# Side-chain requirements of a minibinder against a Streptomyces HEAT repeat protein

The target was a HEAT repeat domain-containing protein from Streptomyces, or possibly one domain of it: MEYQKPELVTAEKAAVIFGSGQPREISETLIAASLNLQDREWVEKWLIHFTSHPDSDVRRAAALALGHLARLHRQVSREAVEAVRRLRDDQSLAGAAADALEDVEIFTREP

The starting design was a minibinder of 71 residues: QPYDYFGGVTIEDVGIALKKGDPRYLERQVRAHPIPGMSEEERVARFESLYAEFERTGDPTAILEFFRQLQ

In silico complex, binder last:
């Protein structure tokens, strides 16, 4: 299994892909945005939106993005946490959602 | 934030997770990030041993060196 660094992405390029891309492109771009863009709130807006996407891999990417934001920014909004928490109701996503929520507990709460 | 550790995780991140006392985040990283020449089963077993040692002694030195090897 090959590891690759996420592609660098601008907010403008990401927004185009989020608006018209295929599920795989959206998923990859959301992950890249969570890792590389400085504007946490902008990325949170998109991840929240994508927690309701019909493709389960897109919803999984939204959960992963939350974990990355928590680790990198030490802060995430209550709205983003609640959006990912709802994904626990889907058996196929419960693991990814739980992992992301664990990251939030670890990286955004006082020890 | 540069990607000087596996997946953009830093030694500070690992330290935060160790301080929380919950090994689940760190085990996820051990499974996801290979060490050349070591199987996933071997990495997990080594992590479990090092984590138990850390819990017993409070000394993170060995487990932090282990995490430096993850790709």
């Amino acid at each position: 299994m090959e590891y690759q660094k996420p592609e660098l992405v601008t907010a403008e390029k990401a927004a185009v892909i989020f608006g018209s891309g295929q599920p795989r492109e959206i998923s990859e771009t959301l992950i890249a945005a969570s890792l590389n863009l400085q504007d946490r709130e902008w990325v949170e807006k998109w991840l929240i939106h994508f927690t309701s996407h019909p493709d389960s891999d897109v919803r999984r990417a939204a959960a992963l993005a939350l974990g990355h934001l928590a680790r990198l920014h030490r802060q995430v909004s209550r709205e983003a946490v609640e959006a990912v928490r709802r994904l626990r109701d889907d058996q196929s996503l419960a693991g990814a959602a739980a992992d992301a929520l664990e990251d939030v507990e670890i990286f955004t709460r006082e020890p | 934030q540069p990607y000087d550790y596996f997946g953009g995780v830093t030694i500070e991140d690992v330290g935060i997770a160790l301080k929380k006392g919950d090994p689940r985040y760190l085990e996820r990283q051990v499974r996801a990030h290979p060490i050349p020449g070591m199987s996933e089963e071997e990495r997990v077993a080594r992590f479990e041993s090092l984590y138990a040692e850390f819990e017993r002694t409070g000394d993170p030195t060995a487990i932090l060196e282990f995490f430096r090897q993850l790709q």

The site ran from the target's N-terminal loop (Y3 to P6), across a basic region containing R60, R71 and R74, to a helix carrying acidic D99, E102, D103 and E105 beside hydrophobic I106 and F107. In the starting design, the binder's N-terminal loop lay against target P6 and R71. Its first helix paired D13 with target R71 and R74 and set I16 against F107, while its second helix presented R24, Y25 and R28 to the acidic helix.

Computation, not measurement, supplied every structure and decided whether a mutation strengthened binding, weakened it or left it unchanged. Each variant was made from the best design so far and compared with it.

## The binder's contacts around target I106

The first variant combined G7I and K20N. Binder G7 had only grazed target R71, and K20 had rested against target I106. Predicted binding was much weaker, and the binder could not be placed reliably. Isoleucine may have strained the loop, or the short, polar asparagine may have failed to cover I106, but these effects were not separable.

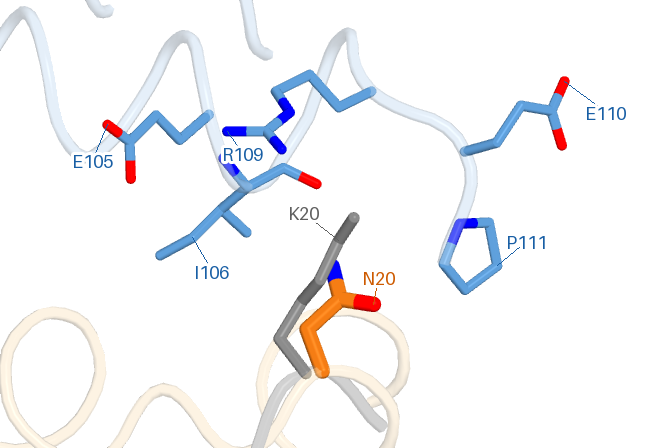
K20N laid onto the earlier pose, with the old side chain in gray, the new one in orange and target residues, including E105 and I106, in blue. Each close-up shows one of several predicted models, with close polar atoms joined by dashes; the text follows the consensus of the predictions, so the two can differ.

K20R and Y25E, also made in the starting design, changed the same lysine and a tyrosine that had lain against target D103, I106 and F107. This variant was predicted to bind far more weakly, and no dependable arrangement of the complex emerged. Arginine preserved the charge at position 20, whereas glutamate exchanged an aromatic ring for a negative charge beside an acidic helix. Y25E was thus the likelier cause, although it was not tested alone.

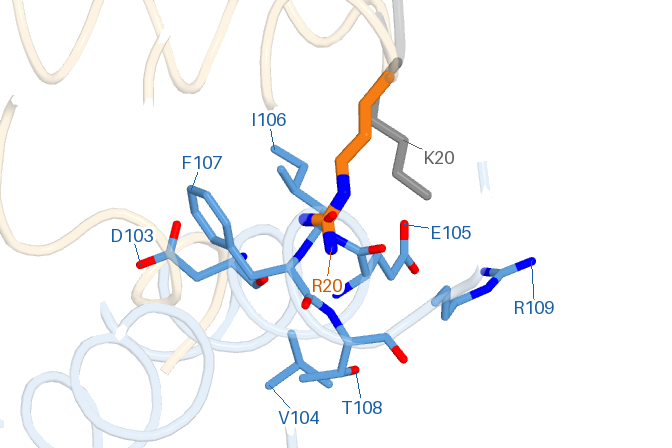
K20R superimposed on the earlier pose, with target residues D103 to R109.

## The binder's N-terminal loop

G8E added an acidic side chain at a loop position whose backbone had been hydrogen-bonded to target R71. The modelled interface improved greatly, and this variant became the best design so far. E8 formed a salt bridge with target K5 in place of that hydrogen bond, and the binder shifted. Binder Y3 now met target E28, and D4 reached target R60 and L64. Binder D22 moved away from the like charge of target E102, while Y25 lost contact with D103 and I106. The new charge pair probably anchored the loop where its other residues could engage.

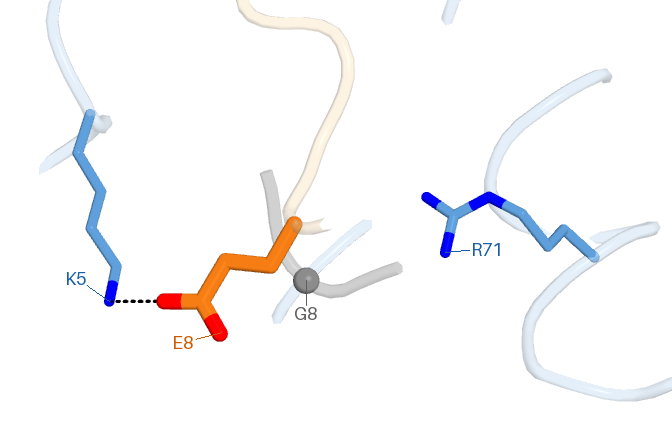
G8E with target K5 and R71.

With E8 retained, Y3V shortened the binder tyrosine that leaned on target E28. Predicted binding was essentially unchanged, and the mutation was not kept. Valine still touched E28, suggesting that this contact needed neither the ring nor its hydroxyl.

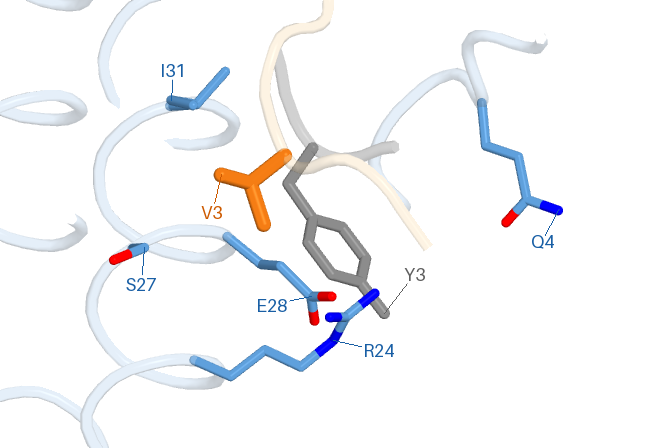
Binder Y3V near target S27, E28 and I31.

## The second helix and the charge pairs

Y25F removed the hydroxyl from a binder ring that now sat against target R71 and F107. The predicted effect was negative. Phenylalanine kept both contacts, but binder D4 lost target R60 and L64, and K20 lost a hydrogen bond to the backbone of target E105. The backbone of E8 returned to R71. The hydroxyl may have helped to orient the binder, though the local contacts did not show how.

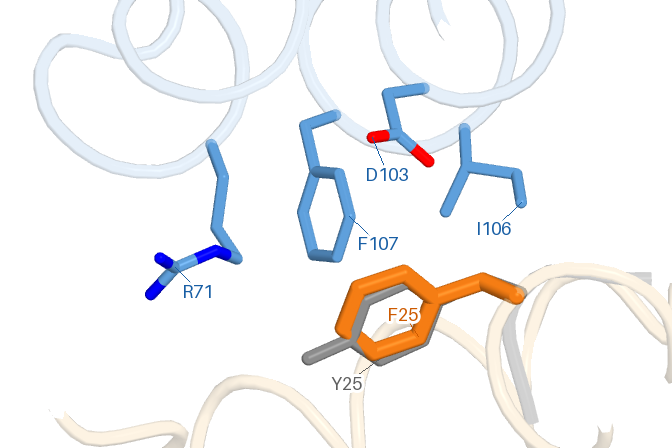
Y25F among target R71, D103, I106 and F107.

D4I was next paired with Y25E. Binder D4 had formed a salt bridge with target R60 and touched target Y3 and L64, while Y25 had contacted R71 and F107. The pair was predicted to destabilize the complex severely, leaving the binder's position uncertain. Isoleucine could not pair with arginine, and glutamate was a poor partner for F107, so either mutation could have been responsible.

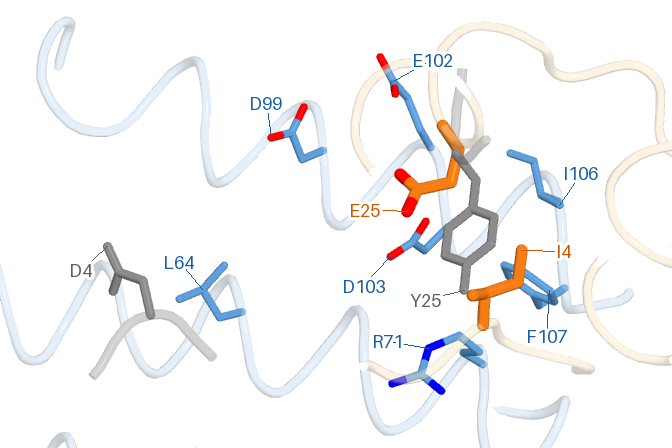
Y25E and D4I laid onto the earlier pose, with target residues including L64, R71, D103 and F107.

E8H and R28H placed histidine at two charged binder positions. E8 had paired with target K5, while R28 had formed salt bridges with target D99, E102 and D103 and a hydrogen bond to the D99 backbone. The modelled interface deteriorated sharply, and no trustworthy placement was obtained. Histidine, mostly uncharged at neutral pH, presumably replaced neither charge.

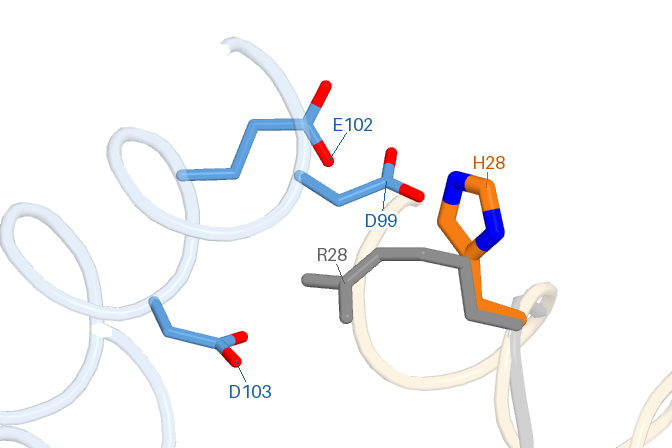
R28H overlaid on the earlier pose, facing target D99, E102 and D103.

R28S altered only the arginine held in that acidic cluster. Predicted binding was far weaker. The binder adopted a different pose, with S28 against target L35. A short, neutral side chain could not bridge the carboxylates, and the rearrangement suggested that R28 helped to fix the orientation of the whole binder.

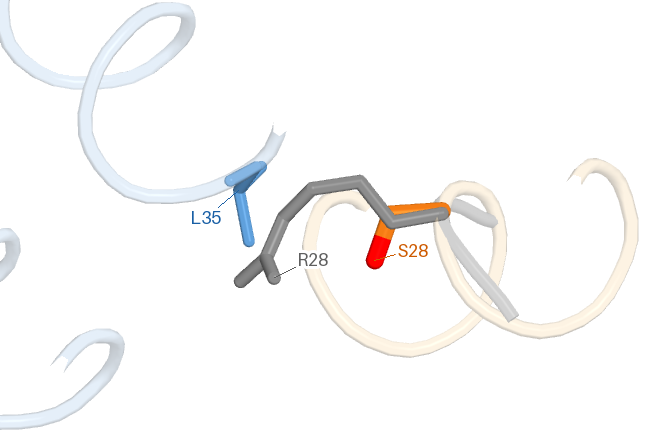
R28S beside target L35, with the old binder laid onto the new pose.

R24N replaced the binder arginine one helical turn away, which had formed salt bridges with target E102 and E105. The predicted effect was strongly negative, and the model did not settle on a reliable complex. R28 alone was apparently insufficient, and the acidic helix seemed to require a long, positive side chain at both positions.

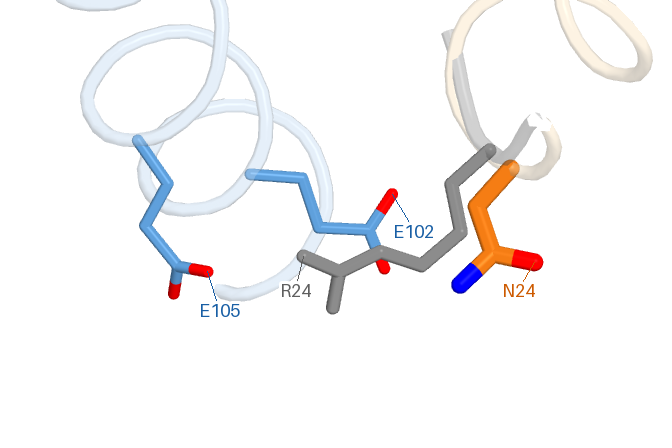
R24N placed on the earlier pose, with target E102 and E105.

## The loops and the helix faces beside them

F6P and D22A were introduced into the design carrying only G8E. Binder F6 had touched target Y3, and D22 had rested on target I106 close to the like charge of E105. The variant was predicted to bind more tightly and became the best design so far. P6 and A22 kept the contacts with target Y3 and I106, respectively. Binder K20 exchanged its packing against I106 for a hydrogen bond to that residue's backbone, Y25 traded R71 for I106, and R24 lost its salt bridge with E105. Proline may have stiffened the loop and alanine may have relieved repulsion, but neither could be credited separately.

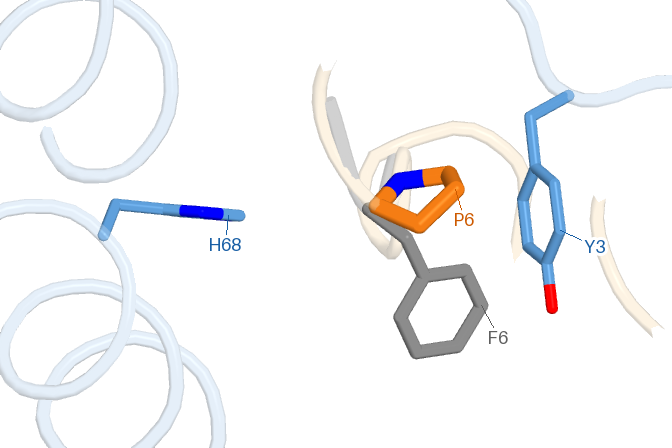
F6P with target Y3 and H68.

In this new background, K20F replaced the lysine that was hydrogen-bonded to the backbones of target E105 and I106. The mutation was predicted to destabilize the complex greatly, and no credible binding mode remained. A phenyl ring cannot donate such hydrogen bonds, and its bulk may also have fitted poorly at the end of the target helix.

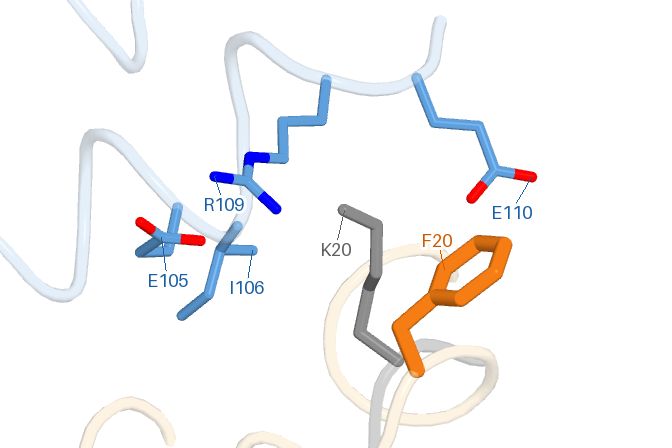
K20F laid onto the earlier pose, near target E105, I106, R109 and E110.

G7L enlarged a binder glycine in marginal contact with target L35, H68 and R71. Predicted binding became much weaker. Leucine only brushed target Y3 and L35, and the binder shifted. Although K20 regained its packing against I106, binder Y3, D4 and Y5 lost their respective interactions with target E28, R60 and K5. Glycine's small size or backbone freedom probably allowed the loop to seat, an interpretation also consistent with the variant containing G7I.

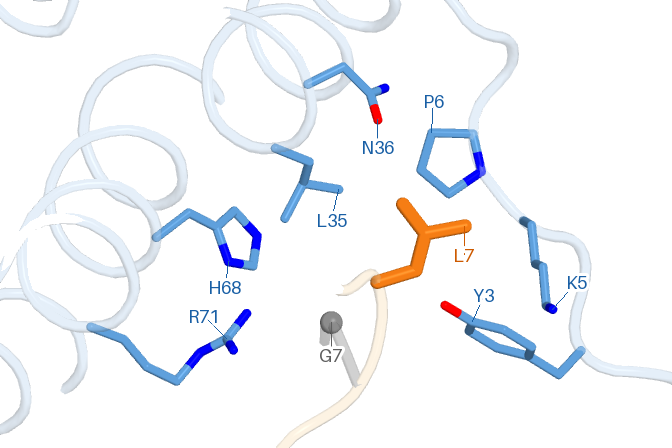
G7L amid target residues including Y3, L35, H68 and R71.

R28Y put an aromatic ring in place of the arginine engaged with target D99, E102 and D103. The modelled interface deteriorated markedly. Tyrosine lost these interactions and made only glancing contact with target Y3, while binder K20 lost its hydrogen bond to I106. Together with the serine and histidine variants, this suggested that position 28 depended on charge and reach, for which bulk was no substitute.

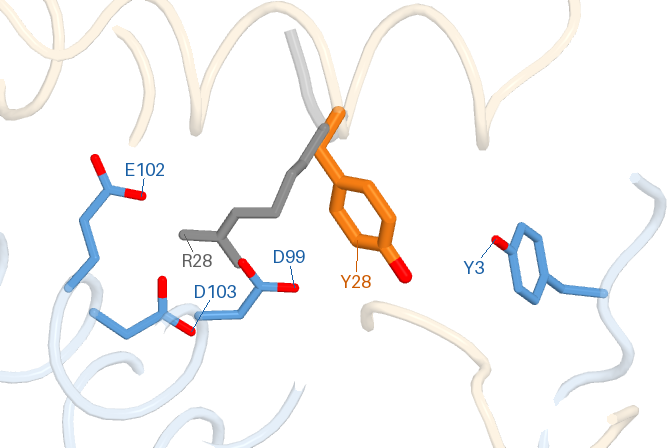
R28Y with target Y3, D99, E102 and D103.

## The first helix and the target's N-terminal loop

A17R introduced a long, charged side chain where a binder alanine had just reached target I106. The variant was predicted to bind much more weakly and could not be positioned with confidence. The alanine's slight contact may have concealed a tight space beside the hydrophobic patch, with little room for arginine.

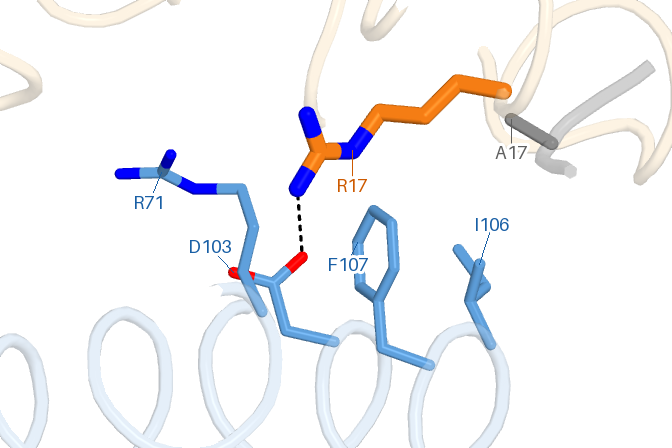
A17R with target R71, D103, I106 and F107.

Y5E and P6S changed adjacent residues of the binder loop. Y5 had lain along target Y3, Q4, K5, P6 and L35, with its backbone hydrogen-bonded to H68, and binder P6 had touched target Y3. Predicted binding was weaker. E5 merely skimmed H68, as S6 did L35 and H68. Binder E8 regained the backbone hydrogen bond to R71, and K20 lost its bond to I106. Removal of the broad tyrosine surface was a plausible cause, although greater loop flexibility could have contributed.

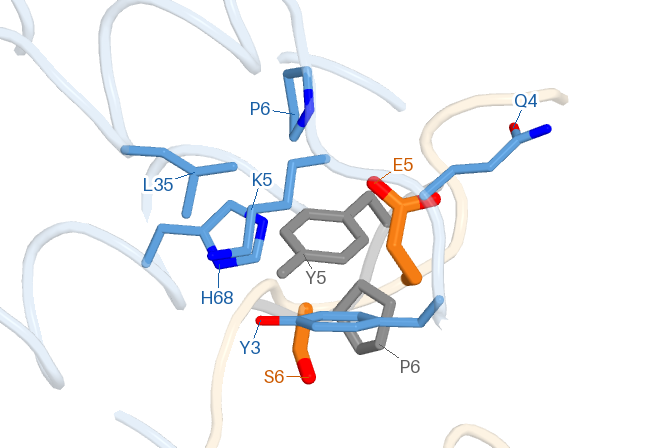
Binder Y5E and P6S with target Y3 to P6, L35 and H68.

A17V made a smaller, nonpolar addition to the alanine at the edge of target I106. The predicted effect was large and negative, with no reliable bound arrangement. Since valine and arginine both fared badly, size seemed a better explanation than charge, though valine's low helix propensity may have added to the cost.

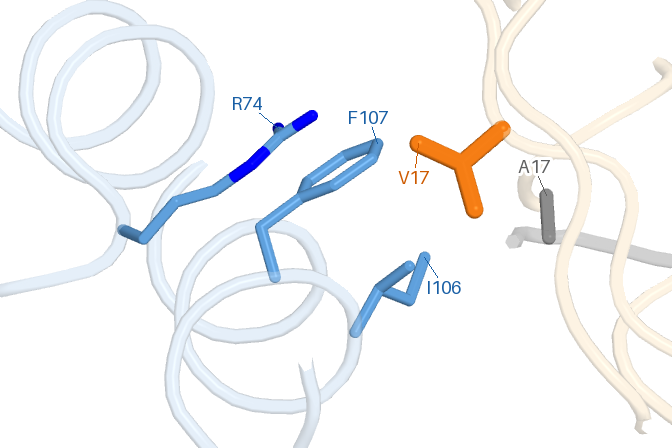
A17V superimposed on the earlier pose, with target R74, I106 and F107.

E8W and A32F substituted aromatic residues for the binder glutamate paired with target K5 and an alanine in faint contact with target Y3. Together they were predicted to destabilize the complex substantially. W8 made a backbone hydrogen bond to R71 in place of the salt bridge. F32 settled against target Y3, binder Y3 met target D57 and K20 lay against I106, but K20 and R28 lost their hydrogen bonds to the I106 and D99 backbones. The added packing apparently did not repay the lost polar interactions, although each mutation's share remained unknown.

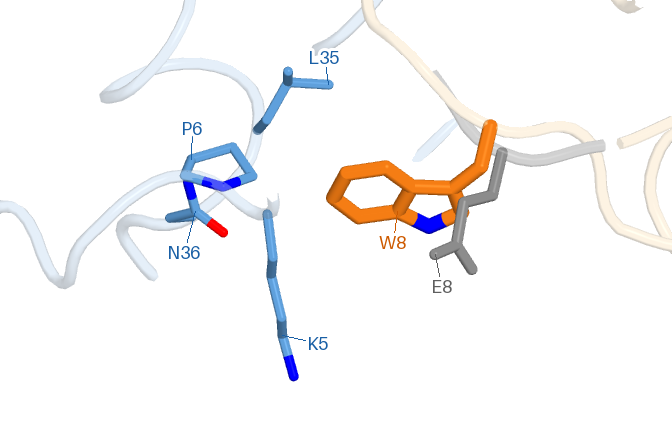
E8W near target K5, P6, L35 and N36.

## The interface as a whole

The best design overall carried F6P, G8E and D22A, had a confidently modelled interface, and was predicted to bind far more tightly than the starting design: QPYDYPGEVTIEDVGIALKKGAPRYLERQVRAHPIPGMSEEERVARFESLYAEFERTGDPTAILEFFRQLQ

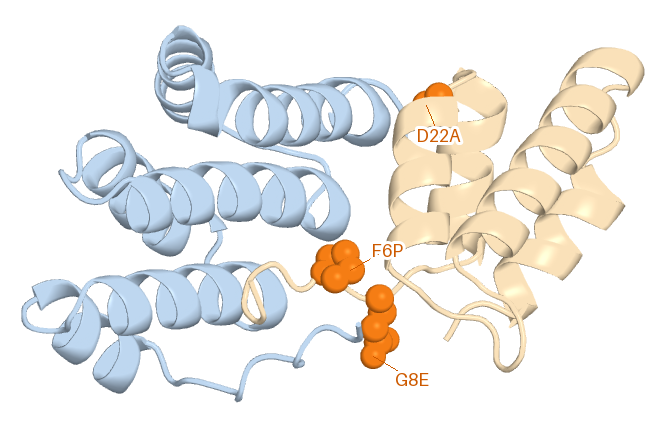
The final complex, with the target in pale blue, the binder in pale orange and the side chains that differ from the start as orange spheres.

The predictions favored a binder that matched each region's charge. Against the target's acidic helix, they favored arginine at binder positions 24 and 28, with K20 reaching the backbone of E105 and I106. Against its basic residues, they favored E8 for K5 and, less directly, D4 for R60. Binder E12 paired with target R74 and D13 with R71 and R74, but neither was varied.

Target I106 and F107 were covered by binder Y25, which was preferred to phenylalanine, and by the untested I16. Binder Y5 covered the target's N-terminal loop, proline at position 6 and alanine at 22 were favored as a pair, and position 3 tolerated valine. The predictions argued against enlarging G7 or A17, neutralizing either arginine or placing an aromatic ring at position 20. On the evidence of paired mutations only, they also disfavored acidic side chains at positions 5 and 25.